The target is an EF-hand domain-containing protein from Pseudomonas, possibly a single domain of it, with the sequence: MSLDNVSLALLLSQNLQRFSDPETPGFITSDFLMVIVKGQGGNKFTQADQALALEILSRNEFLSTIDLDSNNQRDGKIDLNDIHRYIDSL

The starting design is a 78-residue minibinder with the sequence: DEEERVPREAKEEMREIYRQAKARLEAAESSKSRKLYRAFANIVELFLREDLDSDDAVQNREDLMRIGPFVEKRVAAQ

The two are predicted to dock like this:
Amino acid sequence: MSLDNVSLALLLSQNLQRFSDPETPGFITSDFLMVIVKGQGGNKFTQADQALALEILSRNEFLSTIDLDSNNQRDGKIDLNDIHRYIDSL
Amino acid sequence: DEEERVPREAKEEMREIYRQAKARLEAAESSKSRKLYRAFANIVELFLREDLDSDDAVQNREDLMRIGPFVEKRVAAQ
């Protein structure tokens, strides 16, 4: 069974640095998640990591729900503050 | 054999974590605490069903050891 959005957010909150885009440290991007899914992130990502990245990308609403900053912008990046804000708004 | 022992020991610990998460879910009084403990229990249940090697089992256990206190802190801050 696939995880719900709250479960995905919890997992991501504890793994954000590992999944963050090296070009924008501290931020998770859909582009880098796709790199992980394709196995192009190097040998530091397990099959479980690839499955998690794919699950995040497969949810059209997940990233857009979390991808808000203090200025209400959607720029295709999320950071730990975005995740905490989502969790705190439950 | 360590390849069998490490995943078995990790799963035993995760089963205890699952029991405690379900107990916290049953005791939860707010909608937010119920959502958080339900989500945590769902993660543990998924991890218990996976057939993982030792490295993945260790990583999963460590994820749960971080998520648990994080959830408790967020529930307590309400």

The site is largely helical. One target helix presents Val6, Ser7, Leu10, Leu11, Gln14 and Asn15, and a second patch offers His84, Ile87, Asp88 and Leu90. The binder meets these surfaces mainly with helices 2 and 4. Every structure and outcome described here is a computational prediction, and none has been measured. Each step makes replacements in the baseline, the best design so far, and is compared with it.

When Lys35 to Glu and Leu36 to Gln are introduced, the predicted complex is far weaker, with no reliable binding geometry. Both original helix 2 residues only graze the target, near its Val6 and Leu90, with Leu36 also close to Leu10 and Ile87. Polar groups may be unwelcome beside this nonpolar patch, but such light contacts do not explain so large a loss.

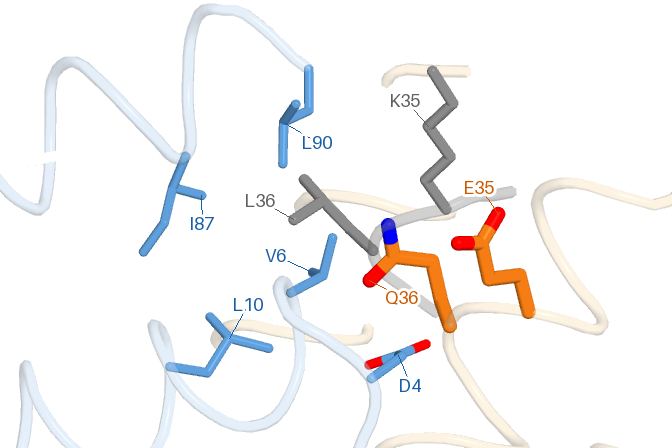
Leu36 to Gln and Lys35 to Glu near target Val6, Leu10, Ile87 and Leu90, with old side chains gray, new ones orange and target residues blue. Here and below, any dashes link polar atoms that lie close in one sampled model; the text follows the consensus of the predictions, so the two can differ.

Our model suggests that Lys35 to Gln with Arg74 to Pro severely hinders recognition, again leaving no dependable pose. Arg74, in helix 4, hydrogen-bonds to target His84 and forms a salt bridge with Asp88. Proline can do neither and tends to break helices, making it a plausible cause, although Lys35 has now been replaced in both failures.

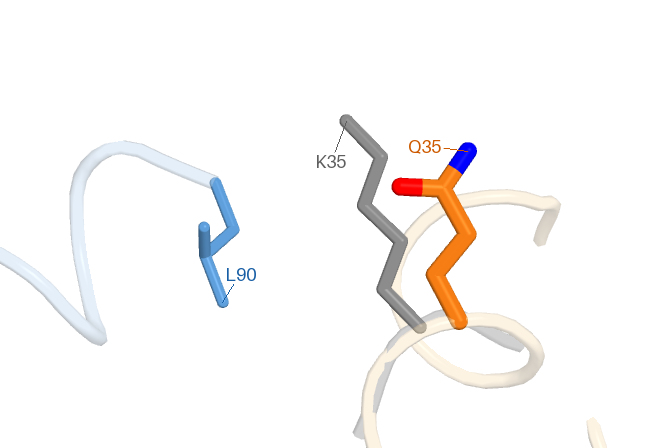
Lys35 to Gln near target Leu90, with the variant laid onto the earlier design's pose.

Carrying Lys32 to Glu and Asp56 to Gly, the binder is predicted to bind far worse than the baseline. Lys32, in helix 2, rests against target Asp88 and Leu90 and hydrogen-bonds to the Asp88 backbone. Glutamate only brushes Leu90, perhaps repelled by the aspartate. In the binder's loop, Gly56 also loses a faint contact with target Thr46.

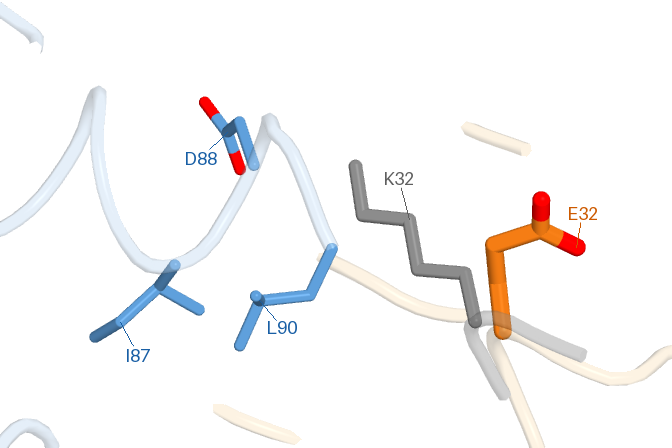
Lys32 to Glu beside target Ile87, Asp88 and Leu90.

When Leu46 to Val and Arg66 to Gly are applied, binding should strengthen. Val46, in helix 2, keeps leucine's contact with target Leu3 and adds Met1, while the loop residue Gly66 gives up most of arginine's contact with target Gln14. Binder Leu36 and Arg74 now reach target Ile87, and Asp63 reaches Leu11. Smaller side chains may let the surfaces settle closer together. Both replacements enter the baseline.

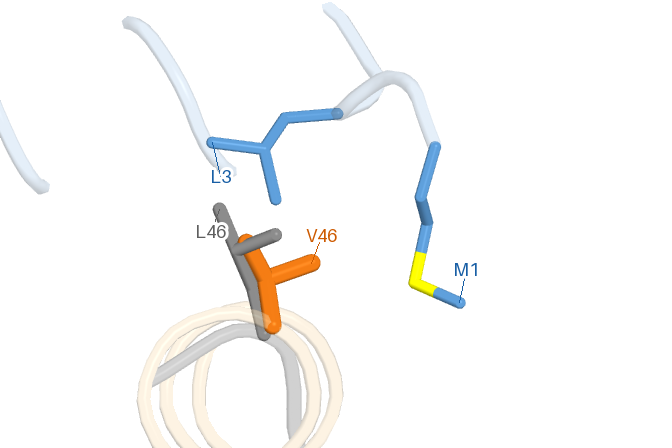
Leu46 to Val beside target Met1 and Leu3.

As for Asp63 to Asn with Phe70 to Leu, the modelled binder ends up binding about as well as before, so the baseline stays. Asn63, in helix 3, preserves the contact with target Leu11 and the hydrogen bond to Asn15, and adds Gln14. Phe70, in helix 4, spans target Leu10, Ser13, His84 and Ile87, whereas leucine retains only His84. The ring's broad coverage seems dispensable here.

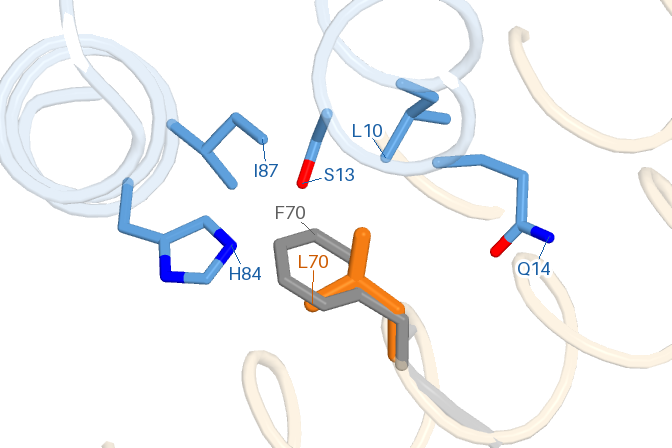
Phe70 to Leu among target Leu10, Ser13, Gln14, His84 and Ile87.

Ala39 to Gly with Gln78 to Glu appears inconsequential for predicted binding and is not retained. Removing the methyl group at position 39, in helix 2, costs packing against target Val6 and Ser7, but the backbone hydrogen bond to Ser7 survives, which may explain the tolerance. The binder's terminal residue 78 makes no lasting target contact in either form.

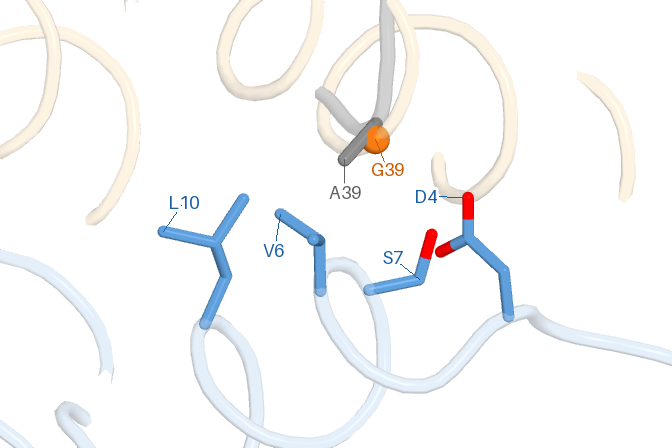
Ala39 to Gly near target Val6, Ser7 and Leu10.

When Phe70 to Leu and Arg74 to Phe are introduced, the computed complex is about as tight as the baseline, which stands. Leu70 now contacts only target Leu10. Phe74 forfeits arginine's hydrogen bond and salt bridge but still lies against target His84, Ile87 and Asp88. Covering this patch with a large side chain may therefore compensate for the missing charge.

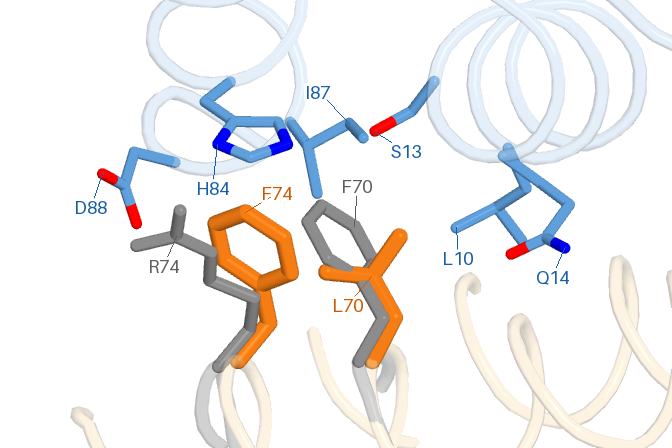
Arg74 to Phe and Phe70 to Leu beside target Leu10, His84, Ile87 and Asp88.

Our model suggests that Ile43 to Asp with Asp55 to Ser greatly impairs recognition, and no credible complex emerges. Ile43, in helix 2, sits against target Ser7, Leu10 and Leu11, while Asp55, in a loop, only skims target Thr46. The likelier cause is Asp43, since a carboxylate between leucines would lose its water without gaining a counter-charge.

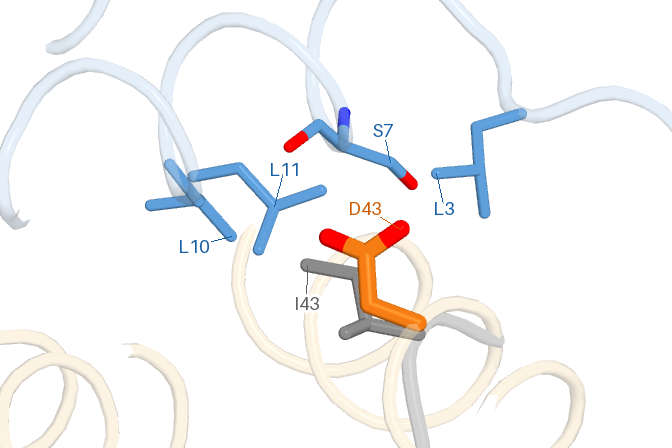
Ile43 to Asp near target Ser7, Leu10 and Leu11, with the variant laid onto the earlier design's pose.

Carrying Phe47 to Trp and Gln59 to Glu, the binder is expected to bind worse than the baseline. In helix 2, the bulkier Trp47 loses phenylalanine's contact with target Leu11. In helix 3, Glu59 trades a hydrogen bond to target Asn15 and packing against Arg18 for contact with Thr46. Binder Asp63 also leaves target Leu11 and approaches Asp49, so repulsion may compound the lost packing.

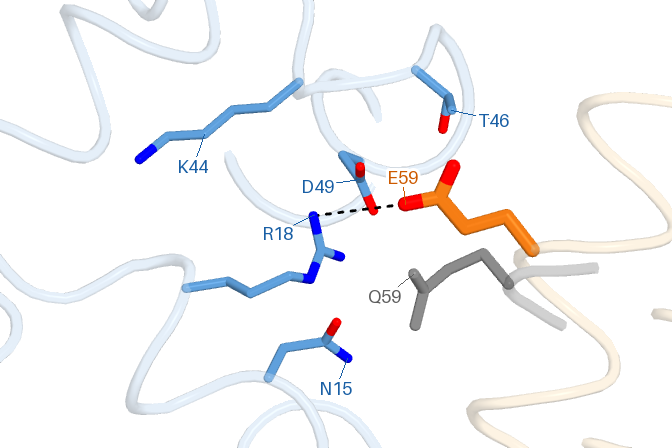
Gln59 to Glu among target Asn15, Arg18, Thr46 and Asp49.

When Ile67 to Asn and Phe70 to His are applied, binding should weaken sharply, and the model cannot place the binder with confidence. Ile67, in helix 4, packs against target Leu10, Leu11 and Gln14, beside the surface that Phe70 covers. Because position 70 has already tolerated losing contacts, suspicion falls more on the polar amide now facing the two leucines.

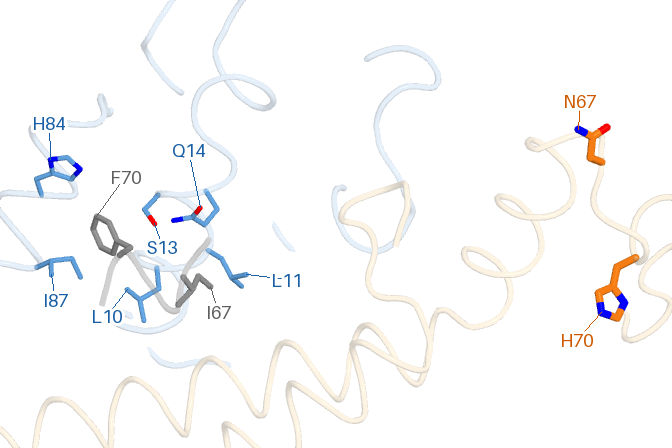
Phe70 to His and Ile67 to Asn near target Leu10, Leu11, Gln14 and His84, with the variant laid onto the earlier design's pose.

As for Gln59 to Met with Asp63 to Asn, predicted binding ends up much as before, and neither is kept. Met59 stays against target Arg18 but cannot reproduce the hydrogen bond to Asn15. Asn63 matches aspartate's contacts with target Leu11 and Asn15. Neither the amide at 59 nor the charge at 63 seems essential.

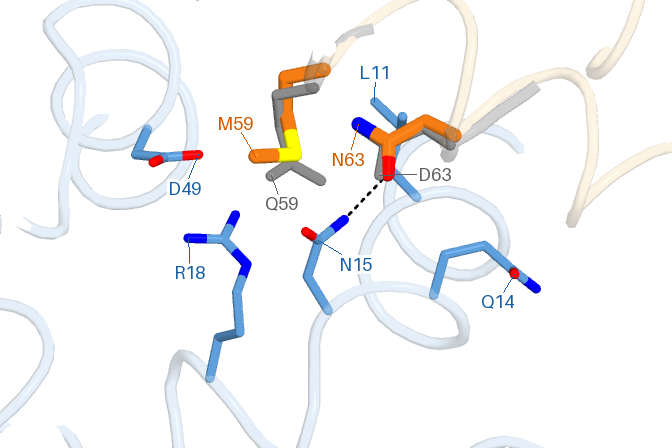
Asp63 to Asn and Gln59 to Met near target Leu11, Asn15 and Arg18.

Asn60 to Tyr with Val71 to Ile appears beneficial to predicted binding. Asn60, in helix 3, has no stable target contact, whereas tyrosine reaches target Ala48. Ile71, in helix 4, keeps valine's contact with target Leu10 while offering one more carbon. Binder Gly66 gains a backbone hydrogen bond to target Gln14, although Ile67 loses Leu11 and Arg74 its hydrogen bond to His84. Added nonpolar surface plausibly outweighs these losses, and the pair joins the baseline.

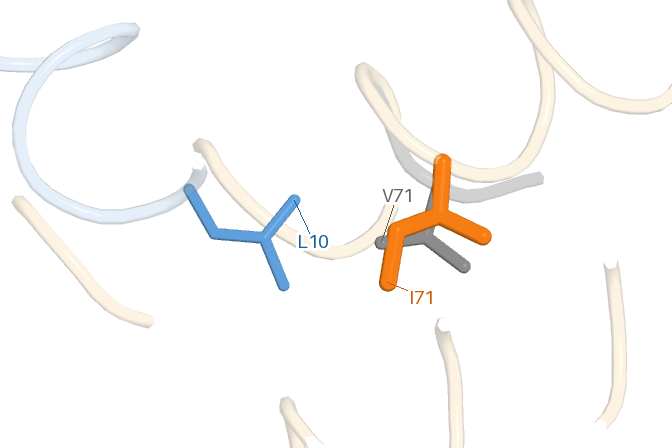
Val71 to Ile beside target Leu10.

When Ile43 to Leu and Asp63 to Asn are introduced, the modelled complex is weaker. Leu43 touches the same target residues as isoleucine, and Asn63 keeps its partners while adding Gln14. Along helix 2, however, the hydrogen bonds from binder Lys32 to the target's Asp88 backbone and from Ala39 to Ser7 disappear, even as Lys32 gains a salt bridge. Since Asn63 was tolerated twice, leucine's different branching may be shifting the helix.

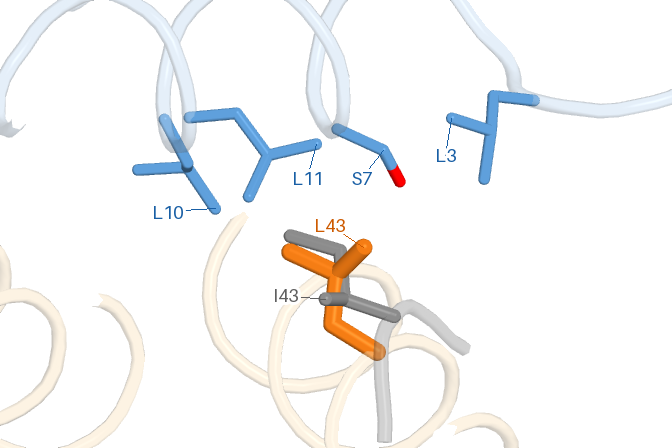
Ile43 to Leu among target Leu3, Ser7, Leu10 and Leu11.

Our model suggests that Ala39 to Val with Phe47 to Asn strongly hinders recognition. Val39 still meets target Val6 and Ser7 but loses the backbone hydrogen bond that alanine and glycine both make, possibly because its bulk holds the helices apart. Asn47 abandons target Leu11, and binder Val46 loses target Leu3. Either replacement could be responsible.

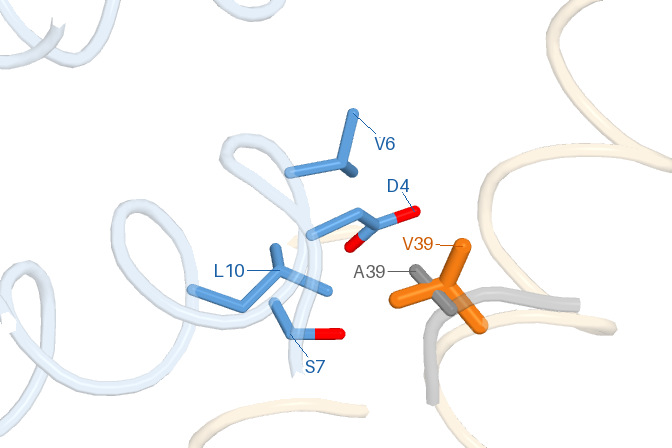
Ala39 to Val near target Val6, Ser7 and Leu10.

Carrying Asp63 to Leu and Phe70 to Glu, the binder is predicted to bind better and becomes the new baseline. Leu63 leaves target Leu11 to pack against Phe19 and Leu52, while hydrogen-bonding to Asn15 through its backbone. Glu70 only grazes target Ser13, Gln14 and His84, and binder Ile67 regains target Leu11. Reaching a new hydrophobic patch probably offsets the loss of the ring, although the two effects are not separated.

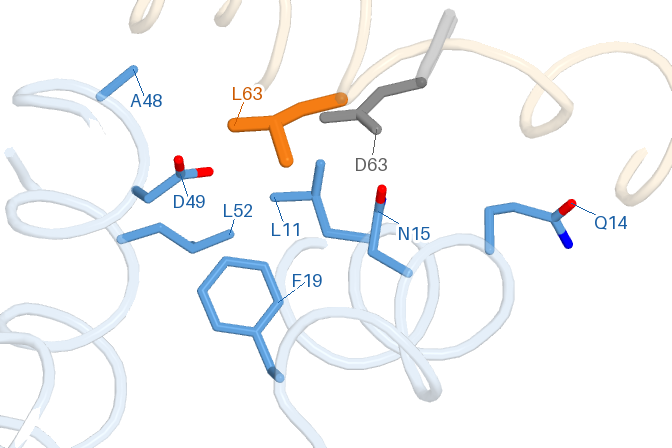
Asp63 to Leu among target Leu11, Asn15, Phe19 and Leu52.

When Ile67 to Arg and Arg74 to Gln are applied, binding should weaken drastically, with no trustworthy pose remaining. Arg67 brings a charge to target Leu10 and Leu11, echoing the earlier polar replacement there. Gln74 cannot form the salt bridge with target Asp88 and may cover His84 and Ile87 less well than arginine or phenylalanine.

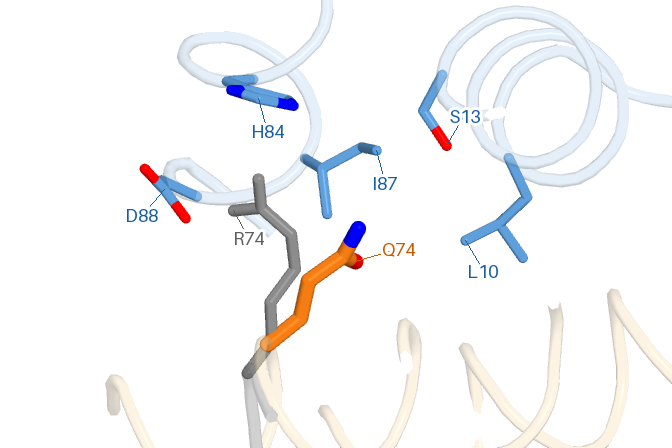
Arg74 to Gln near target His84, Ile87 and Asp88, with the variant laid onto the earlier design's pose.

As for Leu36 to Ile with Glu70 to Ser, the binder ends up binding far worse in the prediction. Ile36 keeps target Leu10 and adds Ile87, and Ser70 retains just a faint contact with Gln14. These local changes do not account for the drop. Farther away, binder Leu63 loses target Phe19 and Asn15, and Tyr60 loses Met1, suggesting that helix 3 is displaced.

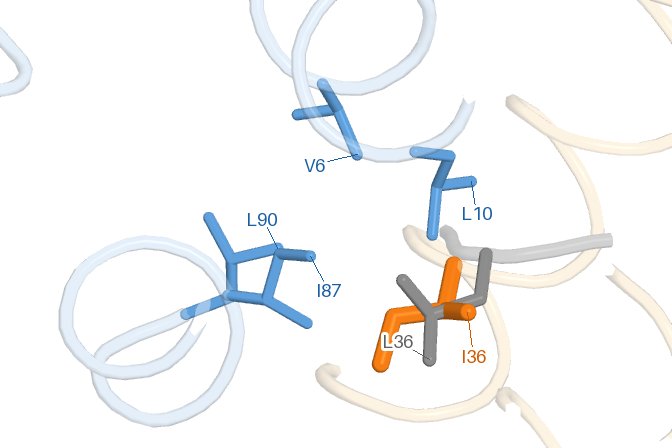
Leu36 to Ile near target Val6, Leu10, Ile87 and Leu90.

Ser54 to Ala with Leu63 to Asn appears highly detrimental to predicted binding. Ser54, at the end of helix 2, has only a marginal contact with target Gln47 to lose. Asn63 returns to target Leu11 and hydrogen-bonds to Asn15 but gives up Phe19 and Leu52, while binder Leu36 and Phe47 lose their packing. A polar residue at 63, adequate alongside Phe70, may no longer suffice with Glu70.

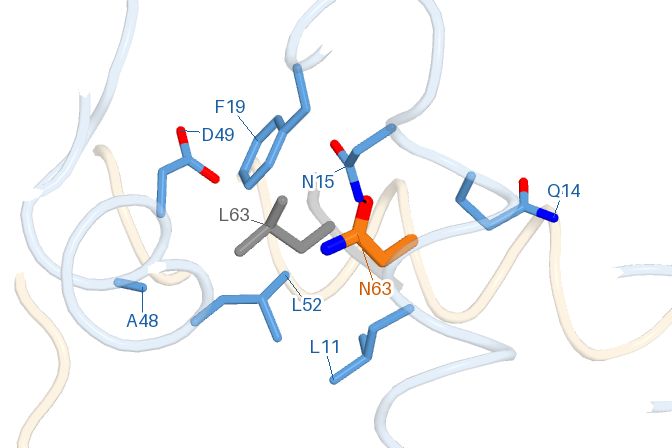
Leu63 to Asn among target Leu11, Asn15, Phe19 and Leu52.

The best design overall carries Leu46 to Val, Asn60 to Tyr, Asp63 to Leu, Arg66 to Gly, Phe70 to Glu and Val71 to Ile. It is predicted to bind far better than the start, through a confidently modelled interface, and its sequence is: DEEERVPREAKEEMREIYRQAKARLEAAESSKSRKLYRAFANIVEVFLREDLDSDDAVQYRELLMGIGPEIEKRVAAQ

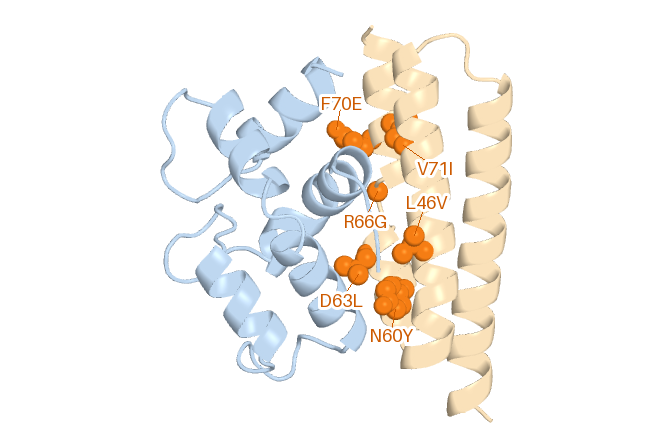
The final complex, with the target pale blue, the binder pale orange and side chains that differ from the start as orange spheres.

The predictions favor a nonpolar core over target Leu10 and Leu11, supplied by binder Leu36, Ile43, Phe47, Ile67 and Ile71, with a small residue at 39 allowing a backbone hydrogen bond to target Ser7. They favor extending that core with Val46 against target Met1 and Leu3, Tyr60 against Met1 and Ala48, and Leu63 against Phe19 and Leu52. At one edge, binder Lys32 and Arg74 engage target Asp88, although phenylalanine is tolerated at 74. At the other, binder Glu50, Asp56 and Gln59 hydrogen-bond to target Met1, Thr46 and Asp49, respectively. Large side chains appear unnecessary at 66, and at 70 when Leu63 is present.

Because all replacements come in pairs, individual attributions remain inferences. The predictions nevertheless argue against polar or charged residues at binder positions 36, 43, 47 and 67, an acid at 32, extra bulk at 39 or 47, and proline or glutamine at 74. Even swapping leucine and isoleucine at 36 or 43 accompanies weaker predicted binding, so shape seems to matter alongside hydrophobicity.